Q: The target is the zinc finger DksA/TraR C4-type domain-containing protein from Actinomycetes bacterium.

Target: MNNKHLKEFKDRLAIEKNRLEKELRLISKDSLEKSQSEMSGEHGYEDNAADMATTTFERERDESLVWNIKDMLNKINDSLSRIKEGTYGICSDCSQEISIERLEAIPYAENCLRCQSKKT

Starting minibinder: SDKAKAISIARQILEAIRKGDDSSKFYSLVKKLTDVLPEASYYLHPVVEADDPEEKEEKAEELLKLLQ

Modelled complex:
Amino acid sequence: MNNKHLKEFKDRLAIEKNRLEKELRLISKDSLEKSQSEMSGEHGYEDNAADMATTTFERERDESLVWNIKDMLNKINDSLSRIKEGTYGICSDCSQEISIERLEAIPYAENCLRCQSKKT
Amino acid sequence: SDKAKAISIARQILEAIRKGDDSSKFYSLVKKLTDVLPEASYYLHPVVEADDPEEKEEKAEELLKLLQ
């Protein structure tokens, strides 16, 4: 992989990292504000079953998104380190090159398609 | 709108998974979706990380639901 491609992938990874970090902060801020409201503003008589069900659904959805974002960030940070080390685009399992087509679609891919699809 | 385009592309991703289309078509559609709607990447993450076609299909159905 040439230096022009590496710079392009590095730039894409950096942009995505910044977007995901911002999204994570927004989700975390919203979750914290809801928790503080629940702690300080207990209103036993304004209970609304539909509102409580919606809040639970939103919390569970937000937790799933947070997990996805954190997993993506871990892989993006690893990919940025591999660019610095000169190992970007090498499958972590078999040491073969990851296809450019796969990397263009998934810049943070750590495995080639074969190792990703391999079953025990 | 960008969201409507993203939903259309996500349907094509689901169809490609269901038909067992080759990885080149799948990667092309994934890139198209993130080009149109960058925030779709974290909805796509479970789809691209799935190990087998059945799990990919399930996660692609979730992607479509989340975009709508």

Every structure and outcome here is predicted, and none is measured.

Binder Tyr27 rests against target Glu101, Arg102, Ala105 and Ile106, hydrogen bonding to Arg102. Does Tyr27→Trp strengthen binding?

A: No, predicted binding gets weaker. Tryptophan keeps those neighbours and reaches target Leu113, but loses the Arg102 hydrogen bond, which may matter more than extra surface. The starting design remains the incumbent, the best so far and the basis for each mutant until one beats it.

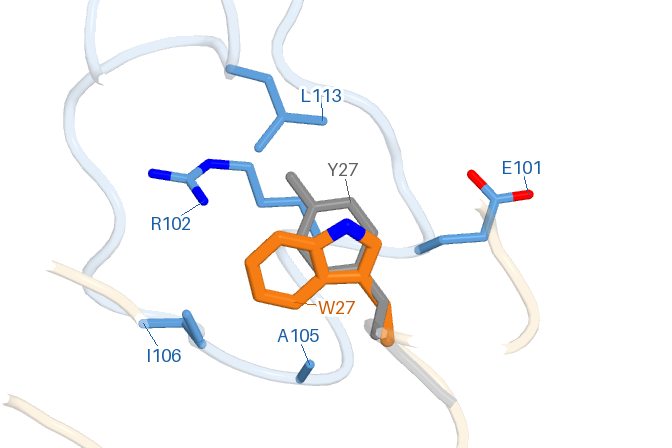
Tyr27→Trp beside target Arg102, Ile106 and Leu113, with the old side chain gray, the new one orange and target residues blue. Each close-up shows one of several predicted models, with close polar atoms joined by dashes; the description keeps to bonds found in a majority of the models.

Q: Binder Val48 sits against target Ile106. What would you anticipate from Val48→Tyr?

A: A predicted decline. Tyrosine touches target Ile106 and Tyr108, but binder Glu49 loses its backbone hydrogen bond to target Gln116. The large ring may displace this end of the helix.

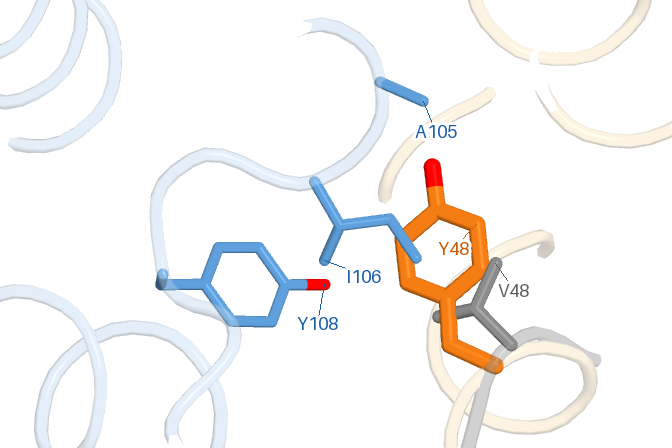
Val48→Tyr beside target Ala105, Ile106 and Tyr108.

Q: Binder Pro38, in helix 3, leans on target Arg19. True or false: Pro38→Leu changes binding very little.

A: False; modelled binding deteriorates. Leucine still meets Arg19, so the contacts offer no clear explanation. Proline's rigid ring may help shape the helix.

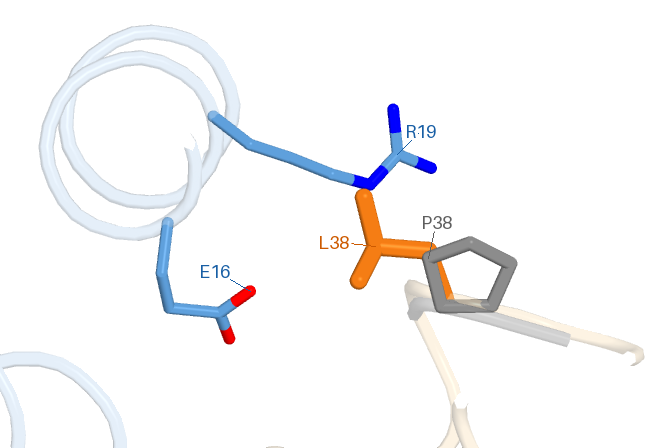
Pro38→Leu near target Glu16 and Arg19.

Q: Binder Val30, in helix 2, contacts target Ala105. Suppose Val30→Thr is introduced. What happens?

A: Binding is expected to weaken. Threonine keeps the contact but swaps a methyl for a hydroxyl, probably a poor match for the nonpolar alanine.

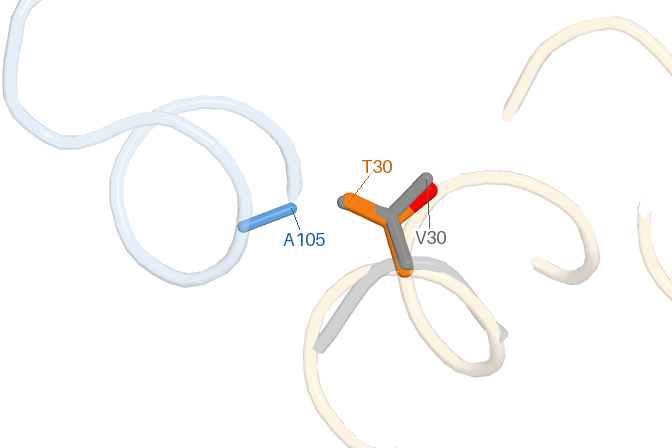
Val30→Thr beside target Ala105.

Q: Binder Ser24 hydrogen bonds to target Glu101. Does Ser24→Asp leave binding intact?

A: No, it impairs predicted binding. Aspartate touches Glu101 without the hydrogen bond, and the two negative charges likely repel. Binder Tyr42 also loses contact with target Ile69.

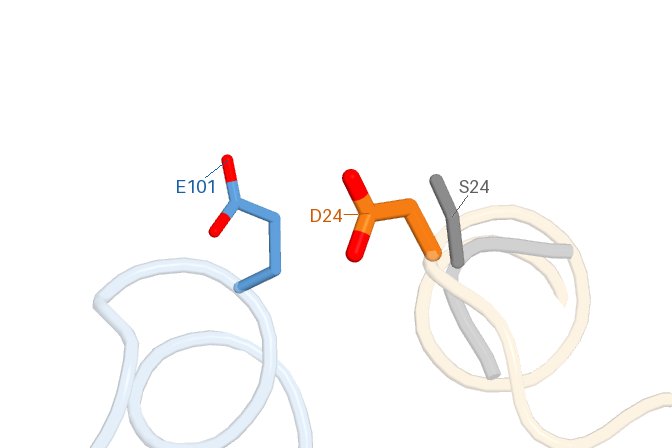
Ser24→Asp beside target Glu101.

Q: Back at binder Val30, against target Ala105, does Val30→Ala strengthen the hold?

A: No, computed binding stays roughly where it is, so valine remains. Alanine only grazes Ala105, suggesting that threonine's penalty comes from its polarity and that close packing here adds little.

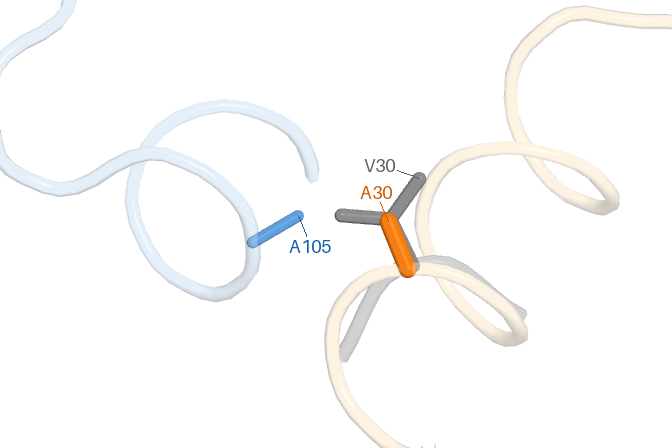
Val30→Ala beside target Ala105.

Q: What would you anticipate from Pro38→Val, where the binder's proline meets target Arg19?

A: A steep predicted decline. Valine retains that contact and the binder gains others elsewhere, so contacts do not account for the drop. With leucine also worse, proline's backbone geometry is plausibly what counts.

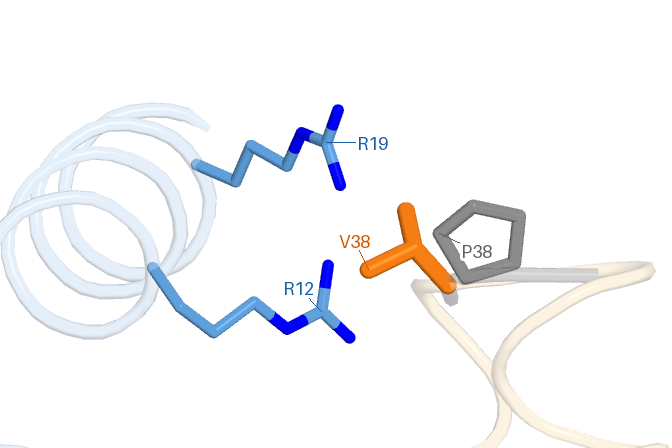
Pro38→Val near target Arg12 and Arg19.

Q: Binder Ser23 just brushes target Leu113. True or false: Ser23→Asn changes binding very little.

A: True, in the prediction. Asparagine makes fuller contact with Leu113, but a polar amide probably gains little against leucine. The incumbent stays.

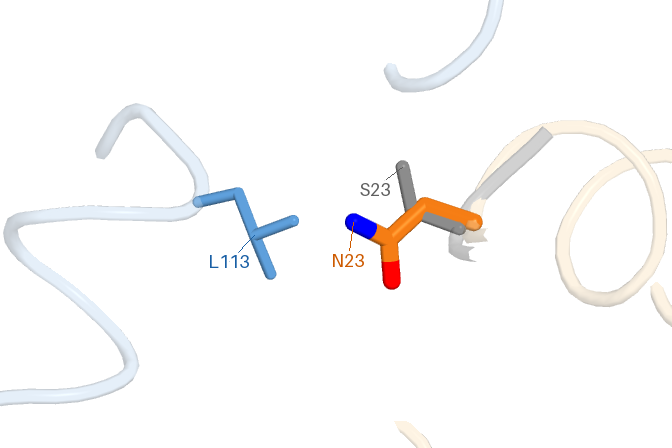
Ser23→Asn beside target Leu113.

Q: Binder Glu49 forms a salt bridge with target Lys75 and a backbone hydrogen bond with Gln116, while lying near the target's negative Asp71. Suppose Glu49→Gln is introduced. What happens?

A: Little change is predicted, and glutamate stays. Glutamine only skims target Asp71, Lys75, Tyr108 and Gln116. Removing the charge may cancel attraction and repulsion in similar measure.

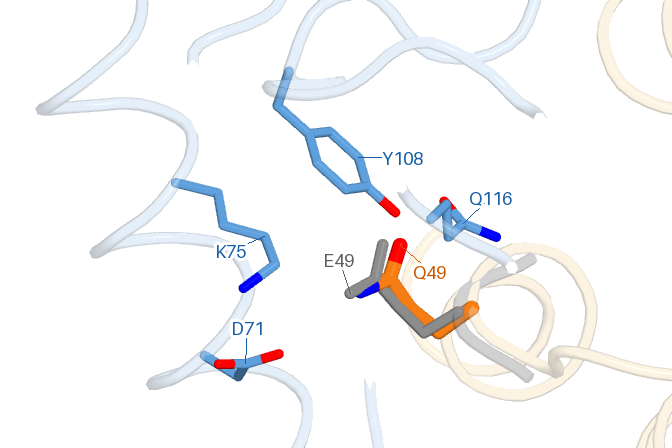
Glu49→Gln among target Asp71, Lys75, Tyr108 and Gln116.

Q: Binder Tyr27 covers target Glu101, Arg102, Ala105 and Ile106. Does Tyr27→Arg leave binding intact?

A: No, predicted binding suffers badly. This mutant cannot be placed reliably on the target, so its contacts are unknown. Losing the aromatic ring and bringing positive charge toward Arg102 could both contribute.

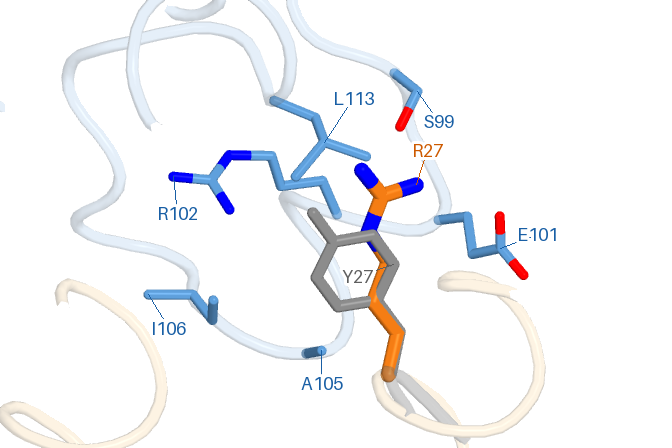
Tyr27→Arg overlaid on the incumbent's pose, near target Glu101, Arg102, Ala105 and Ile106.

Q: Binder Asp51, in a loop, makes only glancing contact with target Gln116, Ser117 and Lys119. Does Asp51→Thr strengthen binding?

A: Yes, it strengthens predicted binding. Threonine settles against Lys119, perhaps because its methyl group suits the hydrocarbon stretch of the lysine. This mutant becomes the incumbent, carrying Thr51 forward.

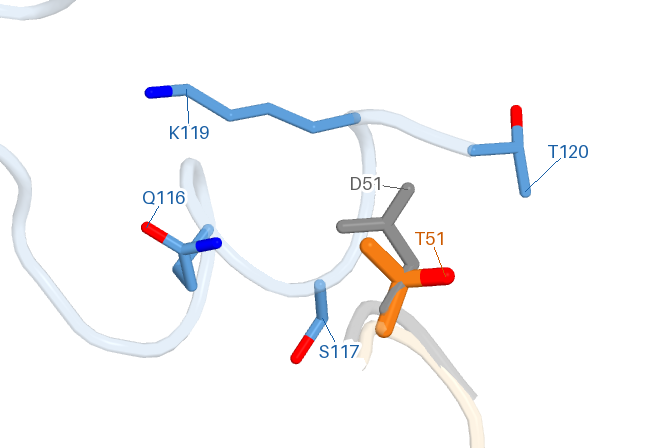
Asp51→Thr near target Gln116, Ser117, Lys119 and Thr120.

Q: Binder His45, in helix 3, nestles among target Asn68, Asp71, Met72 and Tyr108, hydrogen bonding to Asp71 and Tyr108. What would you anticipate from His45→Ile?

A: A large predicted decline. No trustworthy bound arrangement emerges, but isoleucine's side chain cannot form either hydrogen bond, which is a likely cause.

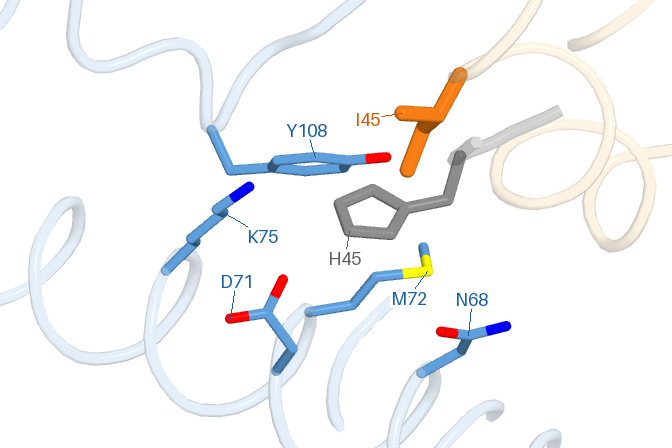
His45→Ile with target Asn68, Asp71, Met72 and Tyr108.

Q: Binder His45 links target Asp71 and Tyr108. True or false: compared with the incumbent, His45→Arg changes binding very little.

A: False; computed binding deteriorates sharply. On the target, arginine hydrogen bonds to Asn68, touches Met72 and forms a salt bridge with Asp71, but loses Tyr108 and approaches the positive Lys75. Binder Glu49 also loses its bridge to Lys75. The long, charged side chain seems to disrupt more than it adds.

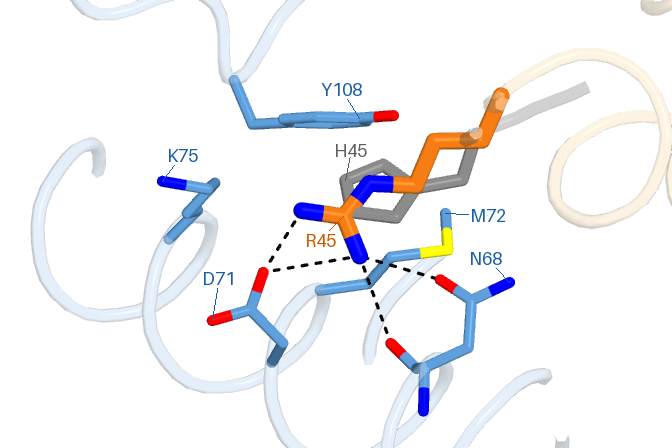
His45→Arg with target Asn68, Asp71, Met72, Lys75 and Tyr108.

Q: Binder Ser23 scarcely reaches target Leu113. Suppose Ser23→Phe is introduced. What happens?

A: Modelled binding hardly changes, so serine stays. Phenylalanine lies against Leu113, yet helps no more than asparagine, suggesting that this contact is peripheral whatever its polarity.

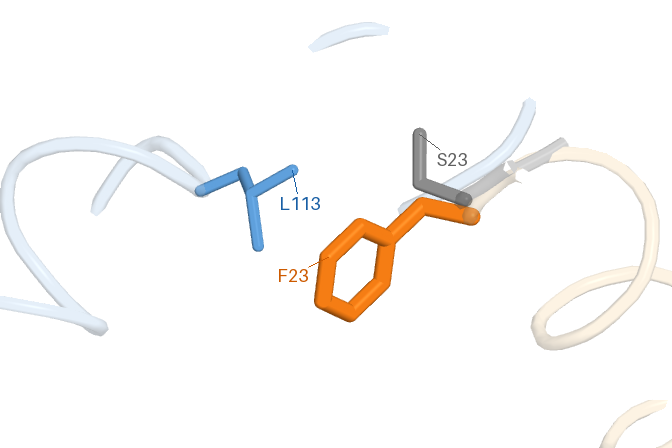
Ser23→Phe beside target Leu113.

Q: Given binder His45's hydrogen bonds to target Asp71 and Tyr108, does His45→Asn leave binding intact?

A: No, it severely impairs predicted binding. Asparagine keeps the Tyr108 bond and touches target Met72, but loses target Asp71 and Asn68. All three replacements suggest that histidine's ring has the shape and polarity to join Asp71 and Tyr108 at once.

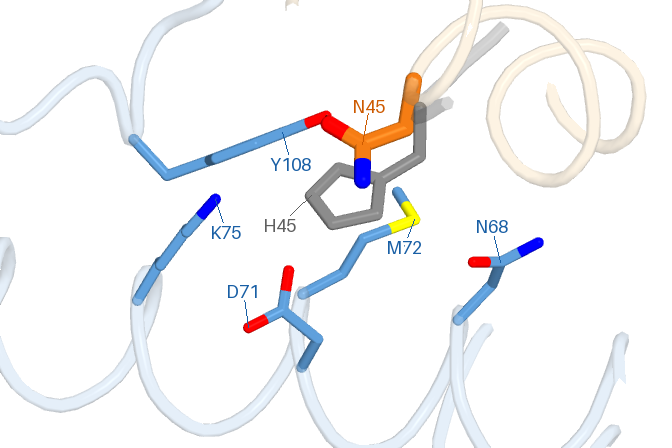
His45→Asn with target Asn68, Asp71, Met72 and Tyr108.

Q: Binder Glu39, in helix 3, lightly touches target Arg19. Does Glu39→Phe strengthen the hold?

A: No, predicted binding gets weaker. Phenylalanine finds no consistent partner, and binder Tyr42 loses the hydrogen bond it makes to target Glu23 in the incumbent. A nonpolar ring probably fits this charged patch poorly.

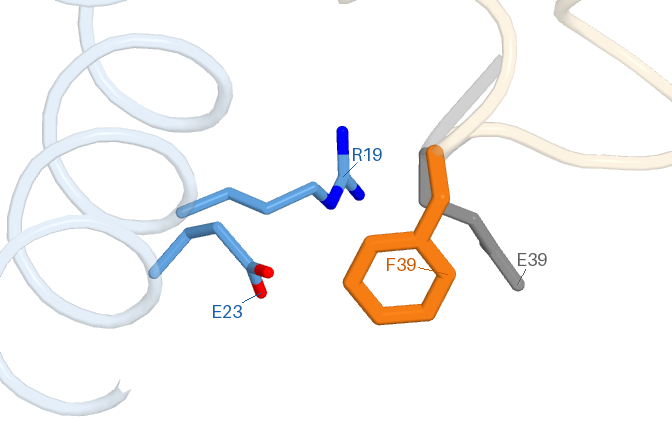
Glu39→Phe near target Arg19 and Glu23.

Q: And what would you anticipate from Glu39→Asn, replacing that same faint contact with target Arg19?

A: A predicted improvement. Asparagine fits against target Arg19 and Glu23 and hydrogen bonds to Glu23. A neutral hydrogen bond donor likely suits that acidic neighbour better than glutamate does. This mutant becomes the incumbent.

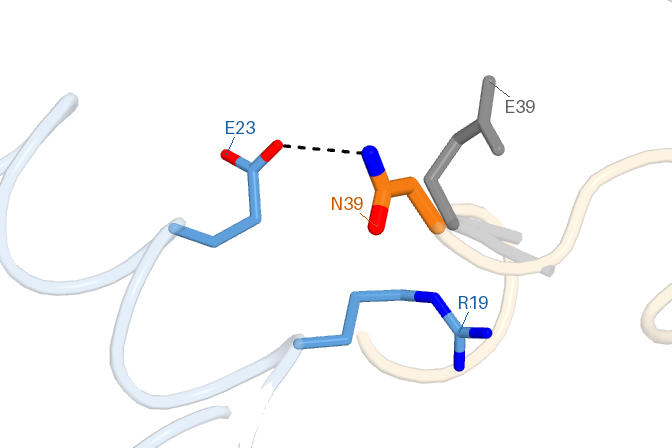
Glu39→Asn near target Arg19 and Glu23.

Q: Which design is best overall?

A: The one combining Asp51→Thr and Glu39→Asn. It is predicted to bind far better than the start, with a confidently modelled interface.

Its sequence: SDKAKAISIARQILEAIRKGDDSSKFYSLVKKLTDVLPNASYYLHPVVEATDPEEKEEKAEELLKLLQ

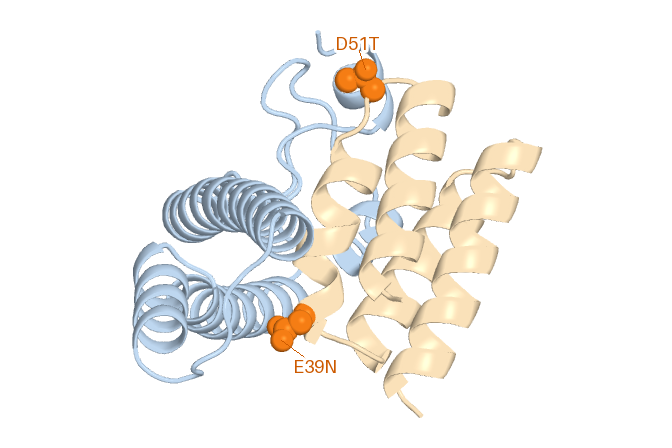
The final complex, with the target pale blue, the binder pale orange, and binder Asn39 and Thr51 as orange spheres.

Q: What does this target want from a binder?

A: The predictions favor two binder anchors: His45, joining target Asp71 and Tyr108, and Tyr27, covering target Ala105 and Ile106 while hydrogen bonding to Arg102. Around them, they favor the binder's rigid Pro38, compact Val48 and a small nonpolar residue at 30. Neutral polar side chains suit binder positions 24, 39 and 51: serine toward target Glu101, asparagine toward Glu23 and threonine against Lys119. Binder Tyr42 also lies across target Leu20, Glu23, Leu65 and Ile69, though no mutant tests it.

The predictions disfavor replacing either anchor or the proline, and placing an acid at binder position 24, threonine at 30, or a bulky ring at 39 or 48. Positions 23 and 49 tolerate the mutations tried, with no predicted gain.